Designing a minibinder against a DUF3850 protein

The target was a DUF3850 domain-containing protein from the Terrabacteria group, or possibly one domain of it. Its binding site spanned several strands, a short helical stretch and neighbouring loops, mixing hydrophobic and charged side chains.

Target sequence: MVTHKIKILPEYFKAVAEGRKTFEIRNNDRNYREGDTVVLQEWDGQYTGFQITKQIGFVTDFEQKPGYVVFGLV

Starting binder, 73 residues: SEERRRVYRRIRNAILEAAREAKRKGTSAPDAQADLWKAGIRIAKRHGMEKDFLAILGSLARRYGFHDPADDE

A model of the two together, with the target as the first chain:
Amino acid sequence: MVTHKIKILPEYFKAVAEGRKTFEIRNNDRNYREGDTVVLQEWDGQYTGFQITKQIGFVTDFEQKPGYVVFGLV
Amino acid sequence: SEERRRVYRRIRNAILEAAREAKRKGTSAPDAQADLWKAGIRIAKRHGMEKDFLAILGSLARRYGFHDPADDE
């Protein structure tokens, strides 16, 4: 089980915090796997100091841009 | 199966319609992503097709420019 710390822009951060966004589209250079932890760190050109911790649900690369995955946040 | 393909098309069409509407309205990228999610998640869960749903969602969100630009750095 791995913890991934990744940047997220403020408008997307707000959507996750409010439960309106429950997935991520990311370059899979981090090898995201179901059951891993993601820490979404708010970043607006610098880290704001706010973050949200979620678990990775389903992961798929089917029909994505090469190298990219979509995964659910649980 | 034919039923699974029919459900897949139903999910895809629902998300596609939501994407077109969001683009037409000028919906912000995070709000558009939420709209796309809402359009297909219930159908997908009912039929055990959440993984297919995520693939459709990611593909259409990128096609319509609703992805987080920070991902592309």
């Amino acid at each position: 089980m791995v913890t991934h710390k990744i940047k997220i822009l403020p408008e997307y951060f707000k959507a996750v915090a409010e439960g309106r966004k429950t997935f991520e589209i990311r370059n899979n250079d981090r090898n995201y796997r179901e059951g891993d932890t993601v820490v979404l760190q708010e970043w607006d050109g610098q880290y704001t100091g706010f973050q949200i911790t979620k678990q990775i649900g389903f992961v798929t690369d089917f029909e994505q841009k090469p190298g990219y995955v979509v995964f659910g946040l649980v | 199966s034919e039923e699974r393909r029919r459900v897949y098309r139903r999910i895809r069409n629902a998300i596609l319609e939501a994407a077109r509407e969001a683009k037409r309205k000028g919906t912000s990228a995070p709000d558009a992503q939420a709209d796309l999610w809402k359009a297909g998640i219930r159908i997908a869960k009912r039929h055990g097709m959440e993984k297919d749903f995520l693939a459709i969602l990611g593909s259409l969100a990128r096609r319509y420019g609703f992805h987080d630009p920070a991902d592309d750095e």

The binder's second helix lay against target Tyr12, Arg20, Lys21 and Phe23, and its third helix covered target Phe58, Phe62 and Val70. Its C-terminal tail ran past target Lys7, Leu9 and Arg26. All structures and binding changes here were computed by a model rather than measured. Each mutant was built from, and compared with, the best design up to that point, called the baseline.

The first mutant combined Arg6 to Ala, Pro30 to Leu and Gln33 to Val. Predicted affinity following these replacements turned out lower. Binder Arg6, in the first helix, had no stable contact with the target, but in the second helix Pro30 had rested on target Glu11 and Tyr12, while Gln33 had hydrogen-bonded to target Lys21 and touched Phe23. The mutant could not be placed reliably, and no single replacement could be blamed.

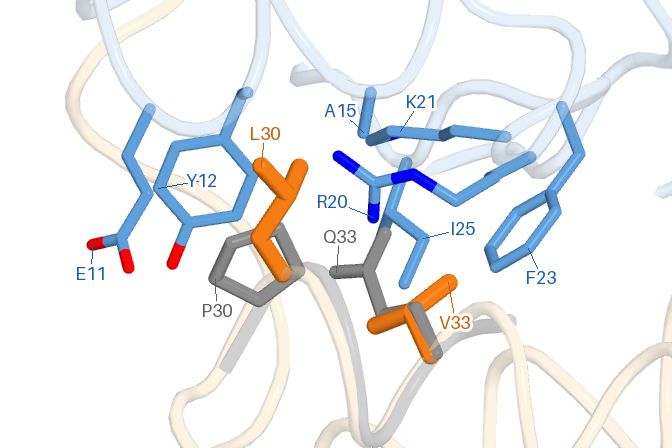
Pro30 to Leu and Gln33 to Val, overlaid on the earlier pose near target Glu11, Tyr12, Lys21 and Phe23, with old side chains gray, new ones orange and target residues blue. Throughout, dashed lines are the polar contacts of just the one model drawn; the text counts only contacts that most of the models share.

Ala70 to Ile, in the tail, would on this prediction make binding much stronger. Alanine had reached only target Leu9, whereas isoleucine also met Lys7 and Trp43. The larger, branched side chain probably buried nonpolar surface that a methyl group had left exposed. Elsewhere, binder Trp37 traded packing for a hydrogen bond with target Thr22, and binder Leu54 gained contact with target Phe23. This mutant became the baseline.

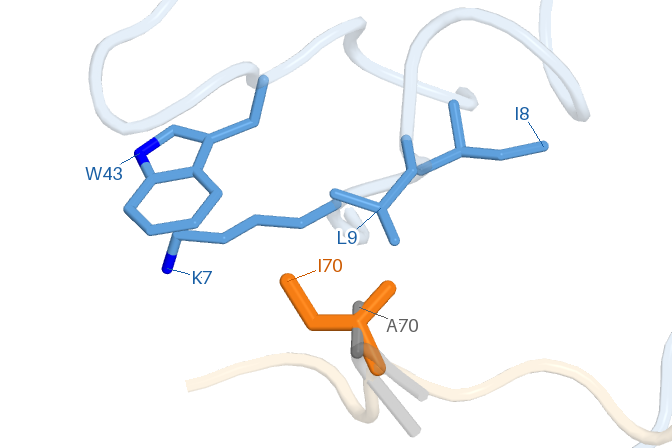
Ala70 to Ile beside target Lys7, Leu9 and Trp43.

Were Gln33 to Met, Leu54 to Pro and Asp71 to Ile adopted, the target was expected to be held far more weakly. Binder Leu54 had sat against target Phe23, Phe58 and Val70, binder Gln33 had bonded to target Lys21, and the tail's Asp71 had by now settled against target Asn27. No dependable arrangement emerged for the mutant. Proline may have distorted the third helix, although its effect was not isolated.

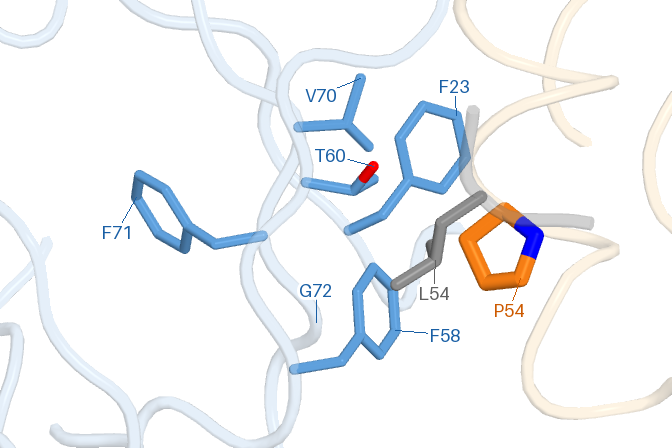
Leu54 to Pro facing target Phe23, Phe58 and Val70.

Computed affinity following Ala29 to Pro, Ala34 to Ser and Asp71 to Ser turned out higher. In the second helix, positions 29 and 34 kept their respective contacts with target Tyr12 and Arg20. Binder residue 71 shifted from target Asn27 to Arg26, and binder Asp68 gained packing against target Leu9 and a hydrogen bond to its backbone. The tail may have been better seated, but the credit belonged to the set, and all three replacements were carried forward.

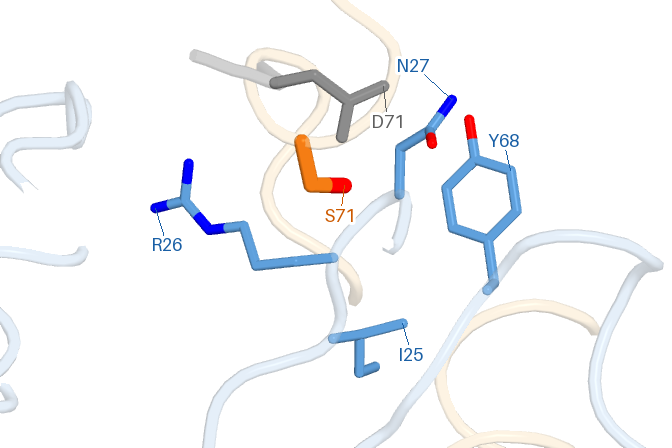
Asp71 to Ser near target Arg26 and Asn27.

According to the model, Pro30 to Glu would make binding much weaker. Glutamate still touched target Glu11 and Tyr12, but binder Ser59 lost hydrogen bonds to target Gln64 and the Glu63 backbone. Losing the rigid proline ring may have changed how the helices sat, and placing one acid beside another may have added a penalty.

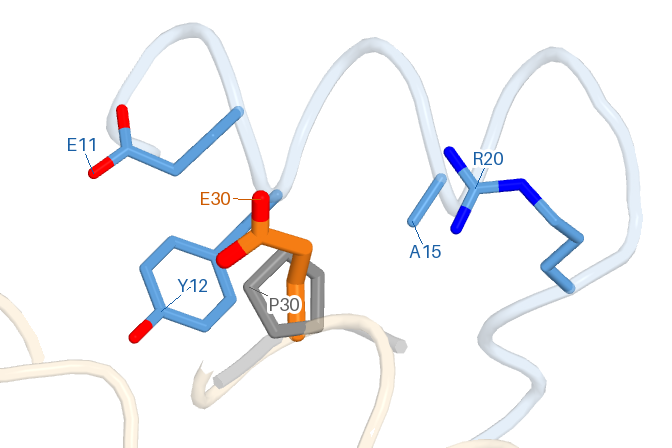
Pro30 to Glu near target Glu11, Tyr12 and Arg20.

With Asp72 to Trp in the tail, the modelled hold on the target was far weaker. Aspartate had hydrogen-bonded to target Tyr68. Tryptophan instead lay against target Lys65 and Tyr68, while binder Arg62 lost its contact with that tyrosine. Added bulk was apparently a poor exchange for a polar bond.

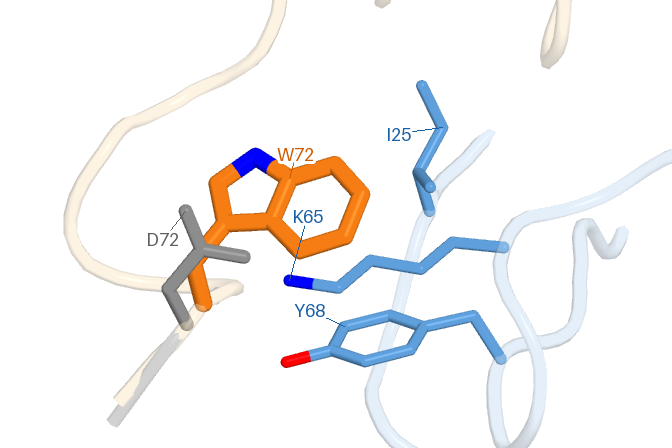
Asp72 to Trp beside target Lys65 and Tyr68.

Predicted affinity after Pro30 to Ala came out much lower. Alanine kept the contacts with target Glu11 and Tyr12 and even bonded to Glu11 through its backbone, yet binder Ser59 again lost its hydrogen bonds. Since a neutral residue and an acidic one fared alike, the missing proline was a likelier common cause than charge.

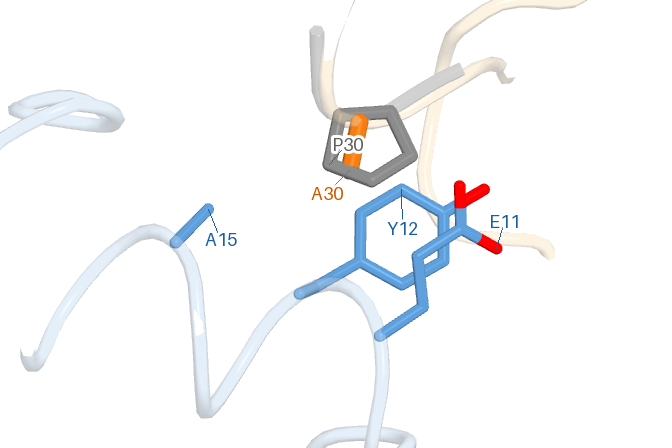
Pro30 to Ala near target Glu11, Tyr12 and Ala15.

Glu50 to Gln, in the third helix, would by this calculation leave binding about the same. Both side chains leaned on target Phe58, suggesting that this contact did not need the charge. The baseline kept glutamate.

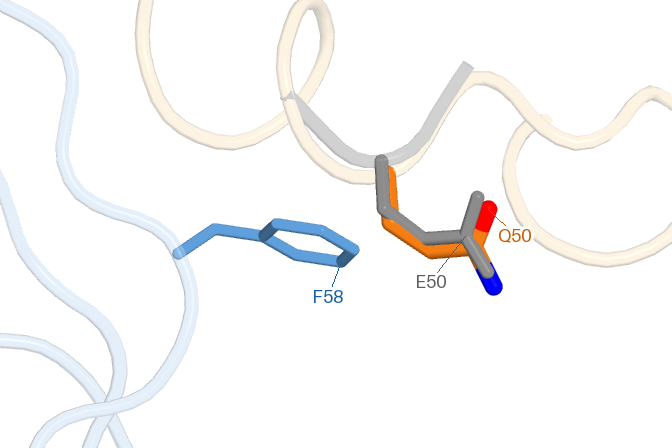
Glu50 to Gln beside target Phe58.

Were Ser34 to Ala, Ile70 to Ala and Ser71 to Asp adopted, the target was predicted to be held much more weakly. Binder residue 34 still touched target Arg20, but binder Ala70 gave up isoleucine's contacts with target Lys7, Leu9 and Trp43. Binder Asp71 formed a salt bridge with target Arg26, while also approaching the like-charged Glu24. The result agreed with the earlier value of isoleucine, though the other reversions could have contributed.

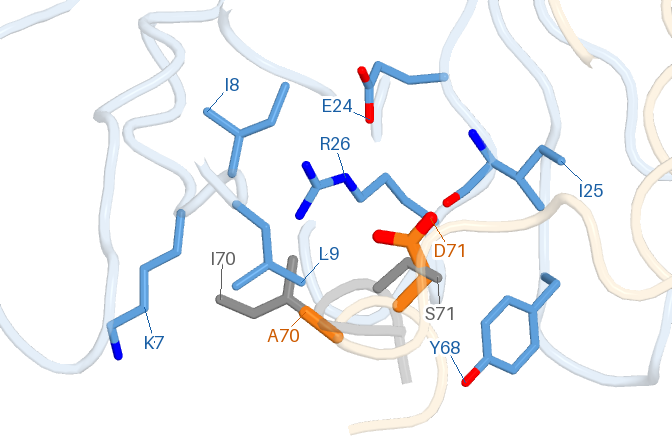
Ser71 to Asp and Ile70 to Ala near target Lys7, Leu9, Glu24 and Arg26.

Modelled affinity following Pro29 to Ala, Ser34 to Ala and Ile70 to Leu turned out lower. The alanines preserved the contacts with target Tyr12 and Arg20, and leucine added target Ile8 to isoleucine's partners. The tail also gained polar links, including a salt bridge from binder Glu73 to target Lys7. The contacts therefore did not explain the decline.

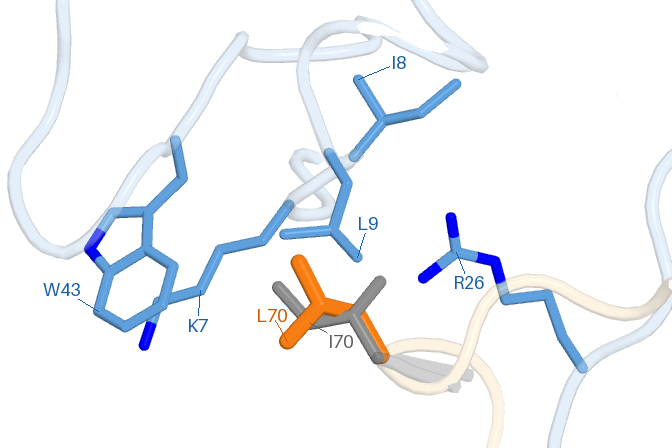
Ile70 to Leu among target Lys7, Ile8, Leu9 and Trp43.

On the next prediction, Pro69 to Trp would make binding far weaker. This tail proline had nestled against target Leu9 and Tyr12, whereas tryptophan only grazed target Ile25. More distant contacts went too, including the hydrogen bond from binder Tyr8 to target Glu63. The compact ring probably both fitted the surface and shaped the tail.

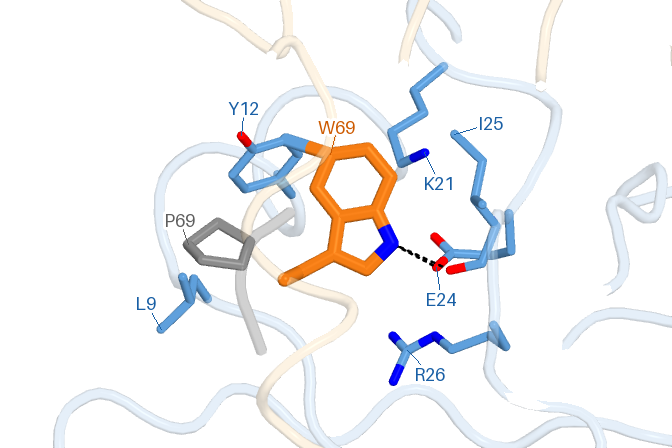
Pro69 to Trp near target Leu9, Tyr12 and Ile25.

With Gln33 to Asn, the expected hold on the target was much looser. Asparagine retained contact with target Phe23 but lost the hydrogen bond to Lys21. Being one carbon shorter, it presumably could not bring the same amide group within reach.

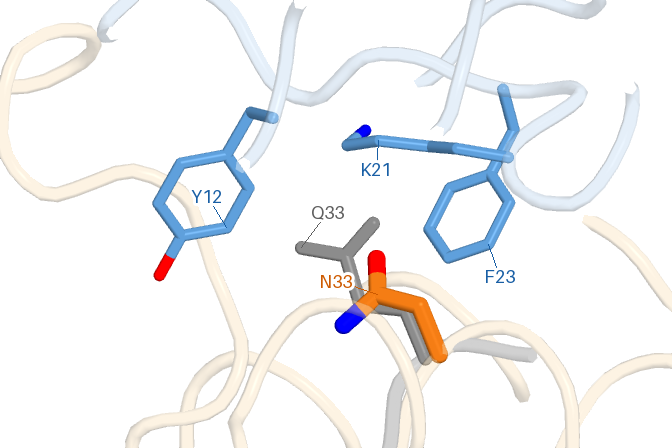
Gln33 to Asn near target Tyr12, Lys21 and Phe23.

Computed affinity following Arg62 to Pro turned out far lower. Arginine had lain against target Lys65 and Tyr68, despite sharing the lysine's positive charge. Proline touched target Ile25 instead, and binder Trp37, Glu50 and Lys51 each lost an interaction. Any relief of repulsion seemed outweighed by lost packing and likely distortion of the third helix.

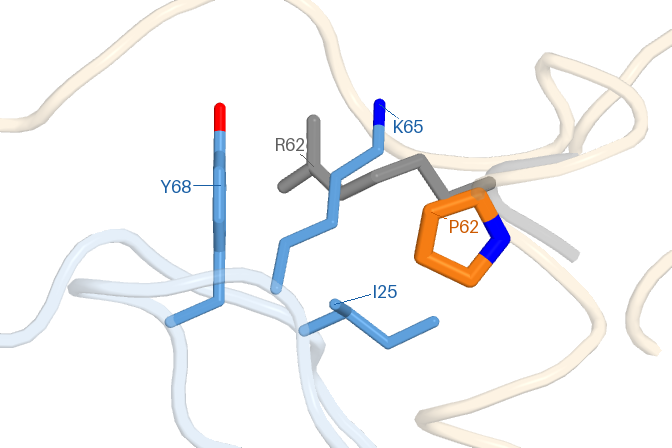
Arg62 to Pro near target Ile25, Lys65 and Tyr68.

Gln33 to Glu would, in the model, make binding stronger. The hydrogen bond to target Lys21 became a salt bridge, and the side chain met target Tyr12 as well as Phe23. Glutamate has glutamine's length, so it plausibly kept the reach that asparagine lacked while adding a complementary charge. Binder Phe66 gained a backbone hydrogen bond to target Tyr12 and binder His67 met target Ile25, although binder Pro29, Ser34 and Ser71 lost packing. This became the baseline.

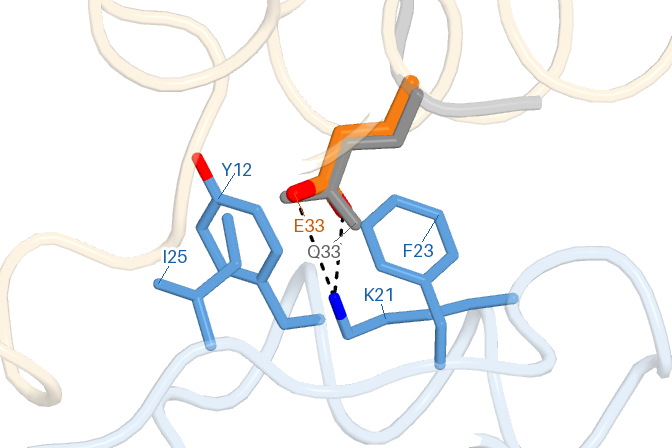
Gln33 to Glu near target Tyr12, Lys21 and Phe23.

Were Pro29 to Gln adopted, the target was expected to be held far more weakly. Both residues merely brushed target Tyr12, so direct contact explained little. Binder Tyr8 lost its bond to target Glu63, and binder His67 its contact with target Ile25. Proline may have helped set the geometry of the second helix, which would also fit the decline of the earlier mutant that restored alanine here.

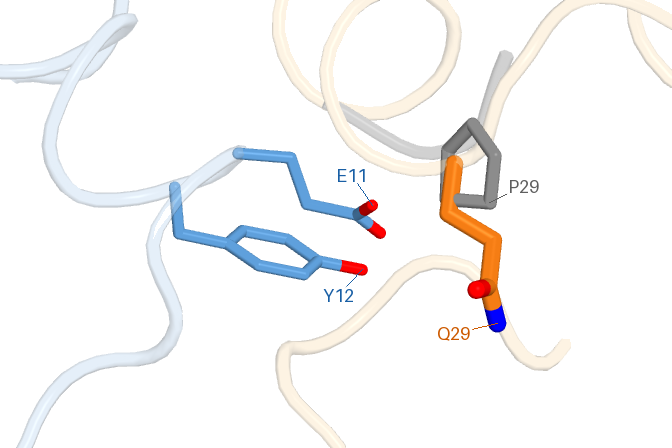
Pro29 to Gln near target Glu11 and Tyr12.

Predicted affinity following Glu50 to Gln, now tried on the newer baseline, was essentially unchanged. Contact with target Phe58 persisted, while binder Ser34 regained target Arg20 and binder His67 lost target Ile25. The replacement was not kept.

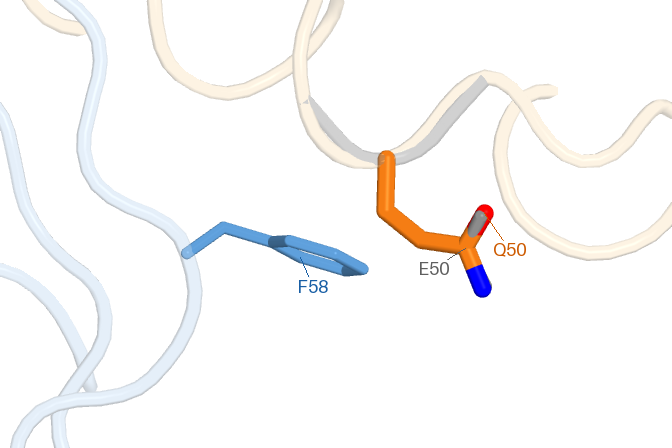
Glu50 to Gln next to target Phe58.

The best design overall carried Ala29 to Pro, Gln33 to Glu, Ala34 to Ser, Ala70 to Ile and Asp71 to Ser. It was predicted to bind far better than the start, with a confidently modelled interface.

Final binder: SEERRRVYRRIRNAILEAAREAKRKGTSPPDAESDLWKAGIRIAKRHGMEKDFLAILGSLARRYGFHDPISDE

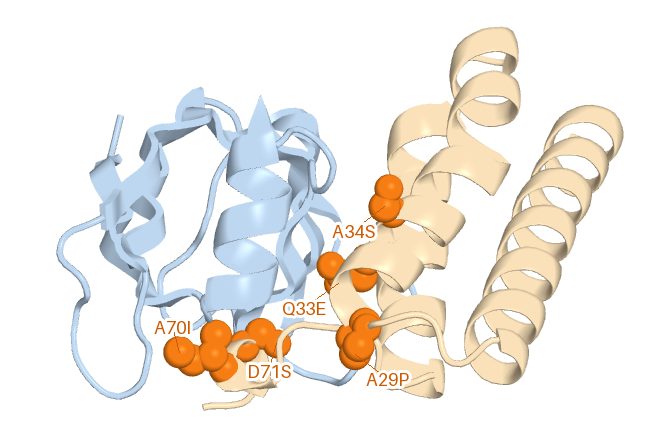
The whole final complex, with the target pale blue, the binder pale orange and side chains that differ from the start as orange spheres.

For this target, the predictions favored isoleucine at binder position 70, against target Lys7, Leu9 and Trp43, and an acid at binder position 33 long enough to reach target Lys21. Each helped as a single replacement, whereas the binder's serines at 34 and 71 were supported only within a group. The predictions also favored keeping binder prolines 29, 30 and 69, Arg62 and, less directly, Leu54 on the hydrophobic patch of target Phe23, Phe58 and Val70. Binder position 50 accepted either glutamate or glutamine. They disfavored proline within the third helix, tryptophan at tail positions 69 and 72, and shorter side chains at binder positions 33 and 70.